# A helical minibinder against a bacterial DUF6036 domain-containing protein

The starting design is a 63-residue minibinder that rests its second and third helices against strands and loops of a bacterial DUF6036 domain-containing protein.

Target: MKQSTSTDFPTLWKVIDRLDQASILYMLTGSMALNVYGHARATNDMDIVVQISDQNVQKLFRLFEKDFYVSQEAIKEAVANESLFNIIDNETVFKVDLIVAKKDSFSKQQFDRRREIKIGNRTIFVISPEDLILSKLEWSQESLSEIQENDIKNIMRVLDKGLDKKYLETWASARGFKERLKKIYDAVGYQS

Starting design: MLIEKIRRALERFRLDPSVRRVLERIRDRVLAAEEAGDEKEYRRLDRLVDLIYEAESRRFRRR

Computed backbone of the complex, before any changes:
């Protein structure tokens, strides 16, 4: 059966096109990125990491204000706190979370490692599978939910030899996730 | 009573055309979800109304 994902997500393409037009670096993350690398599961969530600063606030607001619910104050706050803001497509009523990239070297490296994925005649940038795993470990802090842990295991099982385990181990150690990564390796039968 | 929650939000924030537009679209989708018995969509829309209401309440207080 042929999958028509690109034609089924007009909100995603509206956002991606405008980010490209504004020359804003981005990468798809979260549940939709998970569907690229693991077993698909239903999701309405659209999560996009964007490299923006205070100088982008007015431009972003103008890009979306005509056909999205968007708050310029929310954009300013997200940039200042390196957090996120929401926009909502007025026509489809789908929410997109725009996550402000941190400015550190790890975030820059994640953008350098983005994957370009072709969907029909279109392309989209997606967080690397290794960085998706690292981001899930970081957001969980002390422990993973059952769903989050299964998401990681699915990526590991599907990609197997295609997963850069050395990169994962290096950055998990550097960012304090070494022990948690090891537990998941054990669960899926990986050797480190 | 998600429809009633939306009605109250519209009454409070009606002067902002962007807020009114998105809430009216959500209301139409809630009616469709109720008719279809689509509980997942209903809960999604409910959370969306909460998000908008909280965001707009903060902006309203700042003025």
């Amino acid at each position: 059966m042929k999958q028509s994902t690109s034609t089924d997500f007009p909100t995603l393409w509206k956002v991606i096109d405008r980010l490209d037009q504004a020359s804003i670096l981005y990468m798809l993350t979260g549940s939709m990125a998970l569907n690229v690398y693991g077993h698909a599961r239903a999701t309405n969530d659209m999560d996009i990491v964007v490299q923006i600063s205070d100088q982008n606030v007015q431009k972003l607001f103008r890009l979306f204000e005509k056909d999205f619910y968007v708050s310029q104050e929310a954009i300013k706050e997200a940039v200042a706190n390196e957090s996120l803001f929401n926009i909502i497509d007025n026509e489809t009523v789908f929410k997109v979370d725009l996550i402000v990239a941190k400015k550190d070297s790890f975030s820059k490296q994640q953008f350098d490692r983005r994957r370009e994925i072709k969907i029909g005649n279109r392309t989209i940038f997606v967080i690397s599978p290794e960085d998706l795993i690292l981001s899930k470990l970081e957001w969980s802090q002390e422990s993973l939910s059952e769903i989050q842990e299964n998401d990681i295991k699915n990526i590991m099982r599907v990609l197997d030899k295609g997963l850069d385990k050395k990169y994962l181990e290096t950055w998990a150690s550097a960012r304090g996730f070494k022990e948690r990564l090891k537990k998941i390796y054990d669960a899926v039968g990986y050797q480190s | 009573m998600l429809i009633e929650k939306i009605r109250r939000a519209l009454e409070r924030f009606r002067l902002d055309p962007s807020v009114r537009r998105v809430l009216e679209r959500i209301r139409d989708r809630v009616l469709a979800a109720e008719e279809a018995g689509d509980e997942k969509e209903y809960r999604r829309l409910d959370r969306l109304v909460d998000l908008i209401y909280e965001a707009e309440s903060r902006r309203f207080r700042r003025r």

Binder Val22, Ile26, Leu48 and Ile52 together cover target Tyr69, Ile88 and Val93. Around this hydrophobic patch, binder Arg25, Arg29 and Arg44 hydrogen-bond to the target backbone from Glu91 to Val93, and binder Glu56 to target Tyr69.

All structures and binding outcomes here are computed predictions, not measurements. Each mutant derives from the template, the best design so far. Mutated residues are always the binder's, and their contact partners the target's.

## 1. V22F/L51Q

Val22 touches target Tyr69 and Ile88, and Leu51 lies against Asn86 and Lys95. Predicted binding under V22F/L51Q is impaired. Phe22 trades Ile88 for Asn90, Gln51 moves to Ile88 and Val93, and the binder shifts, gaining hydrogen bonds through its Asp16 but losing those of its Arg29. Added bulk or polarity may displace the helices.

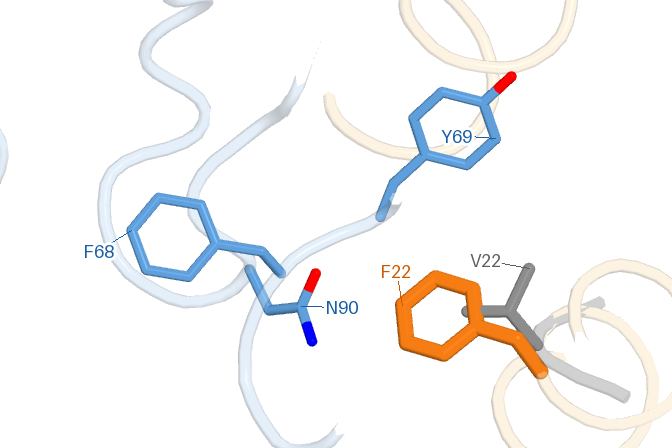
V22F near target Tyr69 and Asn90, with the old binder overlaid on the new pose (old side chain gray, new orange, target blue). These views use one predicted model apiece and draw its polar contacts as dashes; some don't hold up in repeat predictions, and the text doesn't count them.

## 2. R21Q/R44I/L48D

Arg21 touches target Asn90, Arg44 holds the Val93 backbone and Phe94, and Leu48 meets Ile88 and Lys95. In silico, affinity declines sharply. No reliable pose emerges, plausibly because isoleucine cannot supply the hydrogen bond and aspartate brings charge onto a hydrophobic surface.

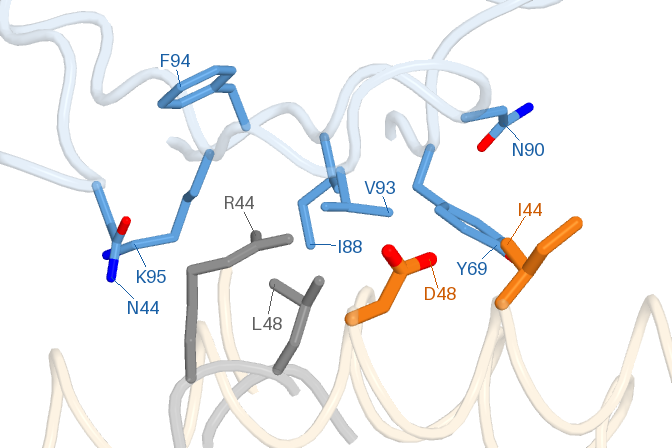
L48D and R44I with target Ile88, Val93, Phe94 and Lys95.

## 3. R29L/K40R/L48V

Arg29 bonds to the target backbone at Glu91 and Thr92, Lys40 grazes Ala42, and Leu48 meets Ile88 and Lys95. The mutations appear inconsequential for predicted binding and are not kept. Leu29 retains only Val93, while Val48 covers Ile88 and Val93. New backbone bonds, from binder Arg40 to Ala42 and binder Arg44 to Thr92, may offset those lost.

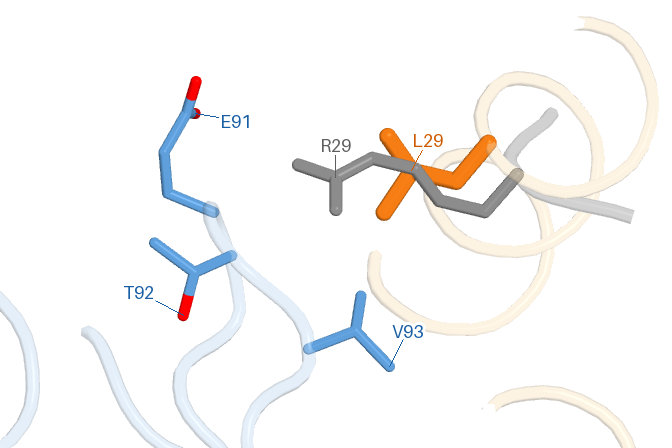
R29L beside target Glu91, Thr92 and Val93.

## 4. R25L/L48I/L51H

Arg25 bonds to the target's Glu91 backbone, while Leu48 and Leu51 cover Asn86, Ile88 and Lys95. For modelled binding, the combination is strongly detrimental. Without a dependable pose the cause is uncertain, though leucine lacks arginine's hydrogen-bond donors and histidine may fit the strands poorly.

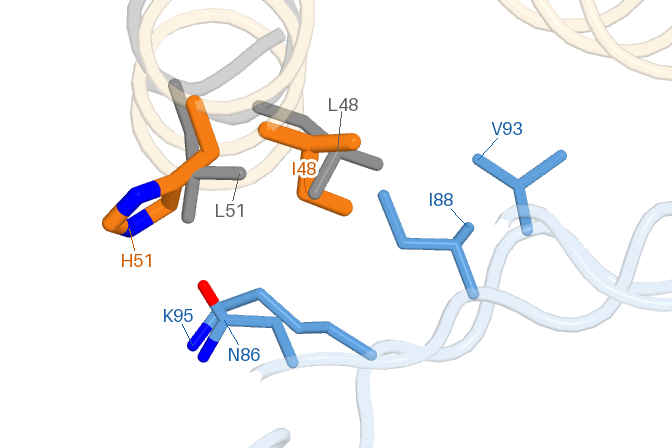
L48I and L51H with target Asn86, Ile88 and Lys95.

## 5. S18Y/R44D/R62N

Ser18 grazes target Tyr69, Arg44 holds Val93 and Phe94, and Arg62 just reaches Glu73 and Glu77. Were the binder to adopt these mutations, a large loss of binding would be expected. It cannot be placed with confidence. Asp44 is a reasonable suspect, since a carboxylate cannot donate to a backbone carbonyl.

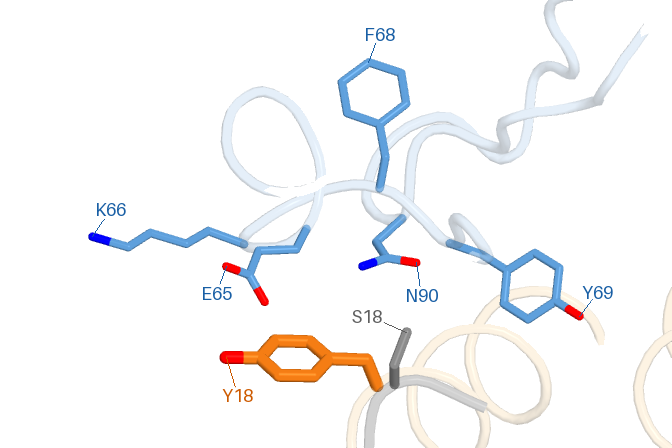
S18Y, overlaid on the template's pose, near target Phe68 and Tyr69.

## 6. S18F/A55Q

Ser18 and Ala55 both lightly brush target Tyr69. Computed binding under S18F/A55Q is impaired. Phe18 now lies against Phe68, Tyr69 and Asn90, while Gln55 bonds to Tyr69 and touches Ser71. These added contacts do not explain the decline.

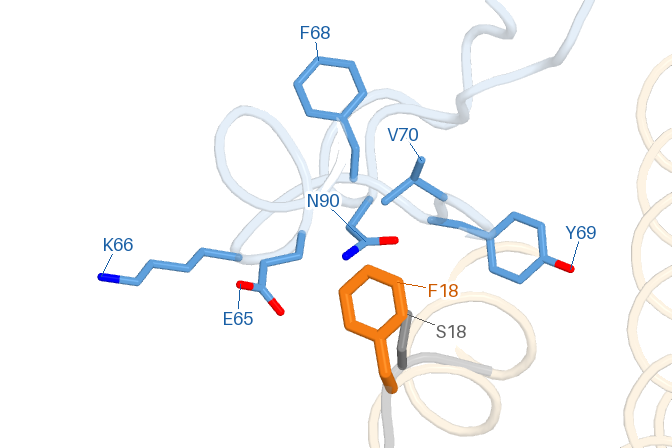
S18F beside target Phe68, Tyr69 and Asn90.

## 7. R21Q/R29M/L48R

Arg21 touches target Asn90, Arg29 bonds to Glu91 and Thr92, and Leu48 meets Ile88 and Lys95. In silico, affinity falls far below the template's. Gln21 and Met29 find no lasting partner, Arg48 bonds to Asn90, and the shifted binder loses the bond from its Arg44 to Val93. A long, charged residue probably cannot occupy leucine's nonpolar site.

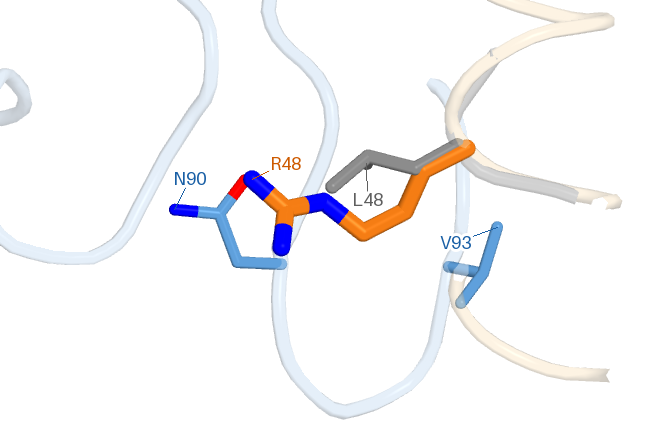
L48R near target Asn90 and Val93, with the old binder overlaid on the new pose.

## 8. L51N/I52Y/E56F

Leu51 touches target Asn86 and Lys95, Ile52 spans Tyr69 and Ile88, and Glu56 bonds to Tyr69. The mutations appear highly detrimental to predicted binding. No trustworthy pose remains; two aromatic rings may crowd Tyr69 while depriving it of its hydrogen-bond partner.

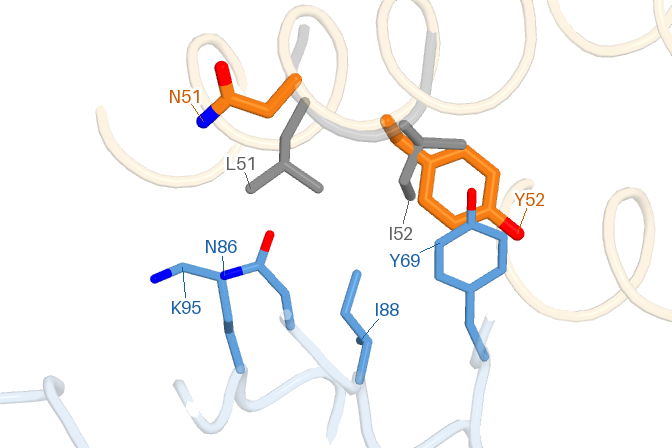
I52Y and L51N, overlaid on the template's pose, with target Tyr69, Asn86 and Ile88.

## 9. V19A/R62I

Val19 grazes target Tyr69, as Arg62 does Glu73 and Glu77. For predicted binding, the pair is neutral, and the template stands. Ala19 still brushes Tyr69 and Ile62 disengages, suggesting that these marginal contacts contribute little.

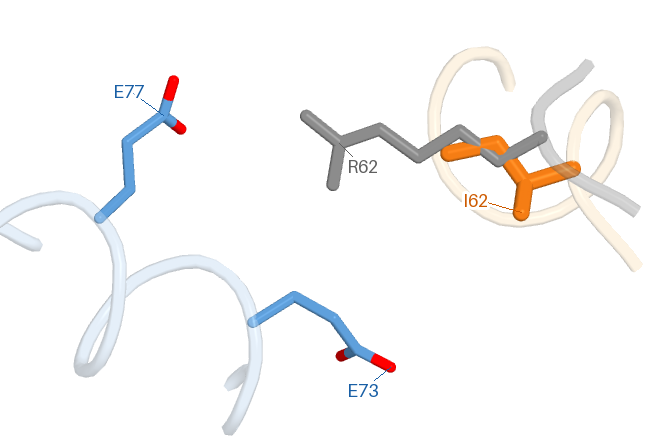
R62I with target Glu73 and Glu77.

## 10. V22L/L48V

Val22 touches target Tyr69 and Ile88, and Leu48 meets Ile88 and Lys95. With both mutations, the expected result is improved binding, and this mutant becomes the template. Leu22 reaches Tyr69 and Asn90, Val48 keeps Ile88, and binder Val19 and Ala55 settle against Tyr69. Closer enclosure of that ring may explain the gain, though neither mutation is tested alone.

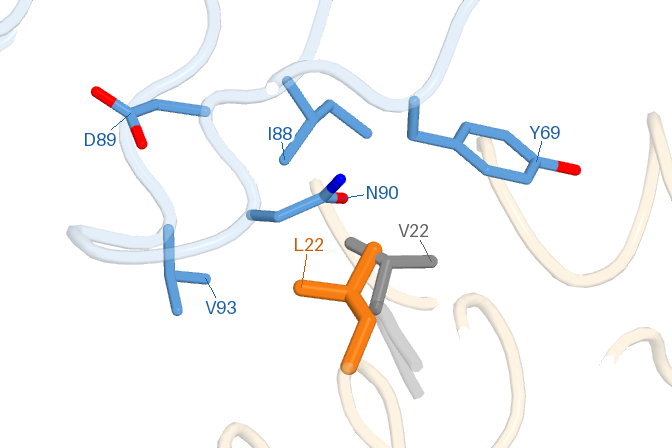
V22L among target Tyr69, Ile88 and Asn90.

## 11. L22M/I26V/E56D

Leu22 touches target Tyr69 and Asn90, Ile26 rests on Val93, and Glu56 bonds to Tyr69. Predicted binding is severely impaired. Met22 and Val26 keep those partners, but Asp56 scarcely reaches Tyr69 and binder Ile52 leaves Ile88. Aspartate, one methylene shorter, probably cannot span the hydrogen bond.

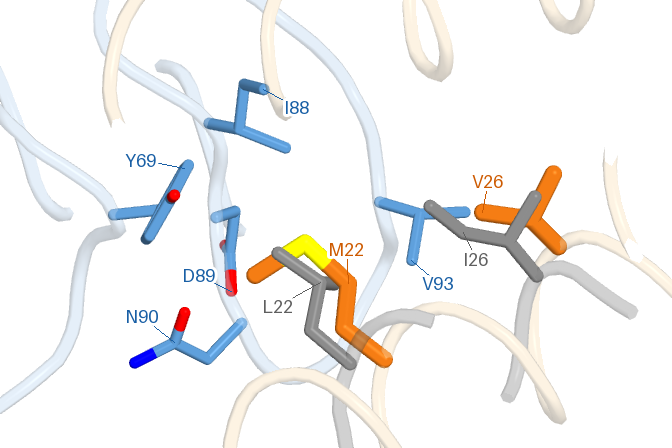
L22M and I26V with target Tyr69, Ile88, Asn90 and Val93.

## 12. A55N/R62A

In this template Ala55 touches target Tyr69, and Arg62 forms a salt bridge with Glu73. In silico, affinity is on par with the template, which is retained. Asn55 preserves its contact and Ala62 makes none, so the salt bridge seems dispensable.

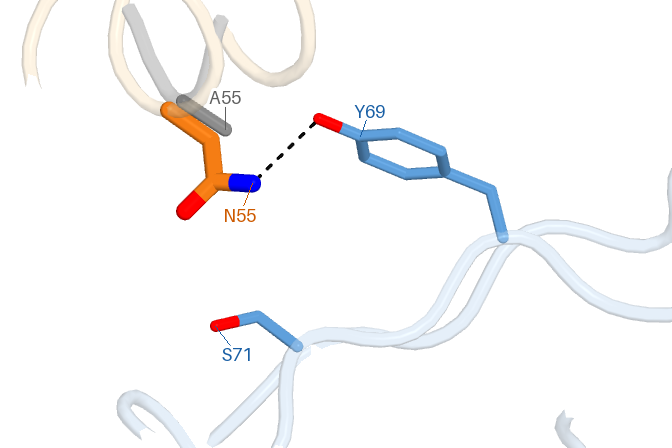
A55N beside target Tyr69 and Ser71.

## 13. I26V/R44G/I52V

Ile26 rests on target Val93, and Ile52 spans Tyr69 and Ile88. Binder Arg44 bonds to the Val93 backbone while touching target Asn44 and Phe94. The mutations appear very detrimental to modelled binding. Val26 keeps its partner, but Gly44 loses nearly all contact and Val52 releases Ile88. Either loss could matter, and glycine may also weaken the helix.

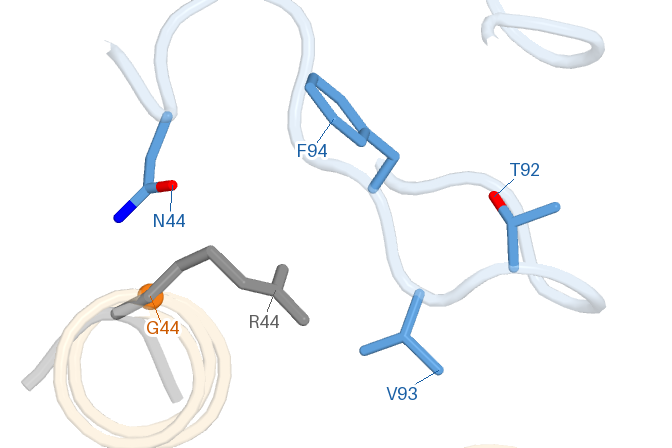
Binder R44G with target Asn44, Val93 and Phe94.

## 14. L45F/I52Q/E56H

Leu45 grazes target Val93, Ile52 spans Tyr69 and Ile88, and Glu56 bonds to Tyr69. For computed binding, the set is severely detrimental. Phe45 settles on Val93, but Gln52 only skims its partners and His56 disengages. Extra packing on Val93 apparently cannot replace the hold on Tyr69.

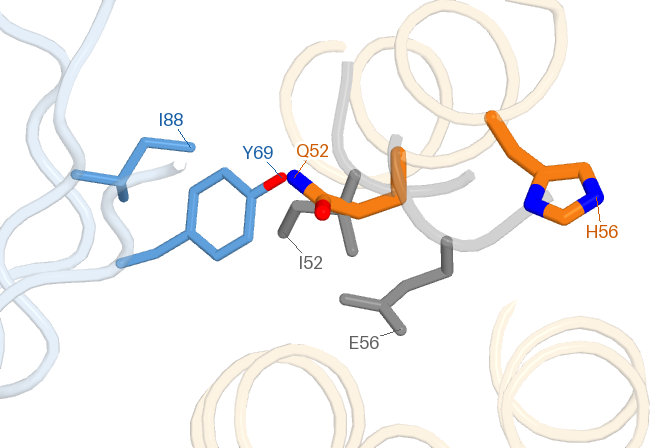
I52Q and E56H with target Tyr69 and Ile88.

## 15. R25K/L31R/L51V

Arg25 here bonds to the target's Asn90 backbone and touches Glu91 and Val93, Leu31 has no stable partner, and Leu51 meets Asn86 and Lys95. Adopting these mutations is predicted to improve binding, and all three enter the template. Lys25 bonds to the backbones of both Asn90 and Glu91, Val51 exchanges Lys95 for Ile88, and Arg31 remains unengaged. The extra bond or the more hydrophobic packing may be responsible.

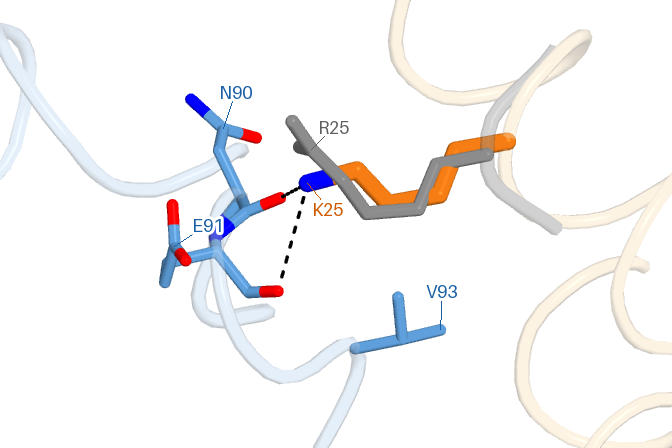
R25K beside target Asn90, Glu91 and Val93.

## 16. D16A/V19T/R58L

Asp16 has no lasting contact, Val19 touches target Tyr69, and Arg58 pairs with Glu77. Predicted binding is preserved, and the template is unchanged. Thr19, similar in shape to valine, keeps Tyr69. The salt bridges of binder Arg58 and Arg62 both disappear, suggesting that neither is essential.

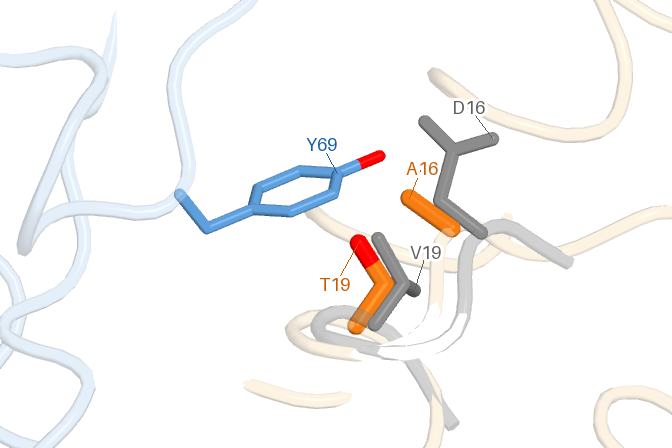
V19T and D16A with target Tyr69.

## 17. M1G/I26T/R63Q

The terminal Met1 and Arg63 lack stable partners, while Ile26 rests on target Val93. In silico, affinity roughly matches the template's, and the mutations are not kept. Thr26 still touches Val93, and binder Leu22 extends to Ile88 and Val93, perhaps compensating for the smaller side chain.

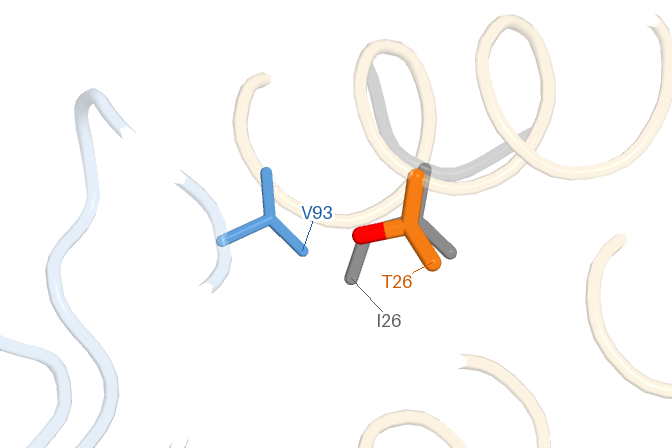
I26T beside target Val93.

## The final design and the target's preferences

The best design, predicted to bind better than the start and with a confidently modelled interface, carries V22L/R25K/L31R/L48V/L51V.

Final design: MLIEKIRRALERFRLDPSVRRLLEKIRDRVRAAEEAGDEKEYRRLDRVVDVIYEAESRRFRRR

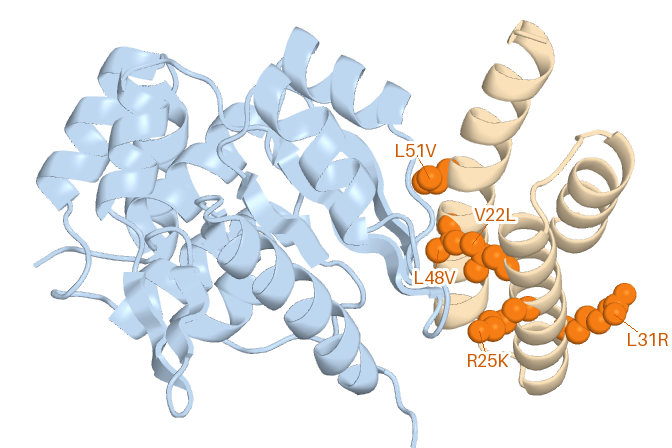
The final complex, with the target pale blue, the binder pale orange and side chains that differ from the start as orange spheres.

The predictions favor aliphatic side chains over target Tyr69, Ile88 and Val93: leucine at binder position 22, valine at 48 and 51, and isoleucine at 52 and 26, the last of which tolerates threonine. Around them, they favor a glutamate at 56, long enough to reach Tyr69, and donors to the target backbone from Asn90 to Val93, chiefly binder Lys25 and Arg44. Binder Arg29 seems replaceable when other bonds compensate, and the salt bridges to target Glu73 and Glu77 appear optional.

They disfavor charge at binder position 48, polar residues at 51, aromatic rings at 18 or 22, and every replacement tried for Arg44, Ile52 or Glu56. Because the mutations always come in groups, each of these preferences remains an inference.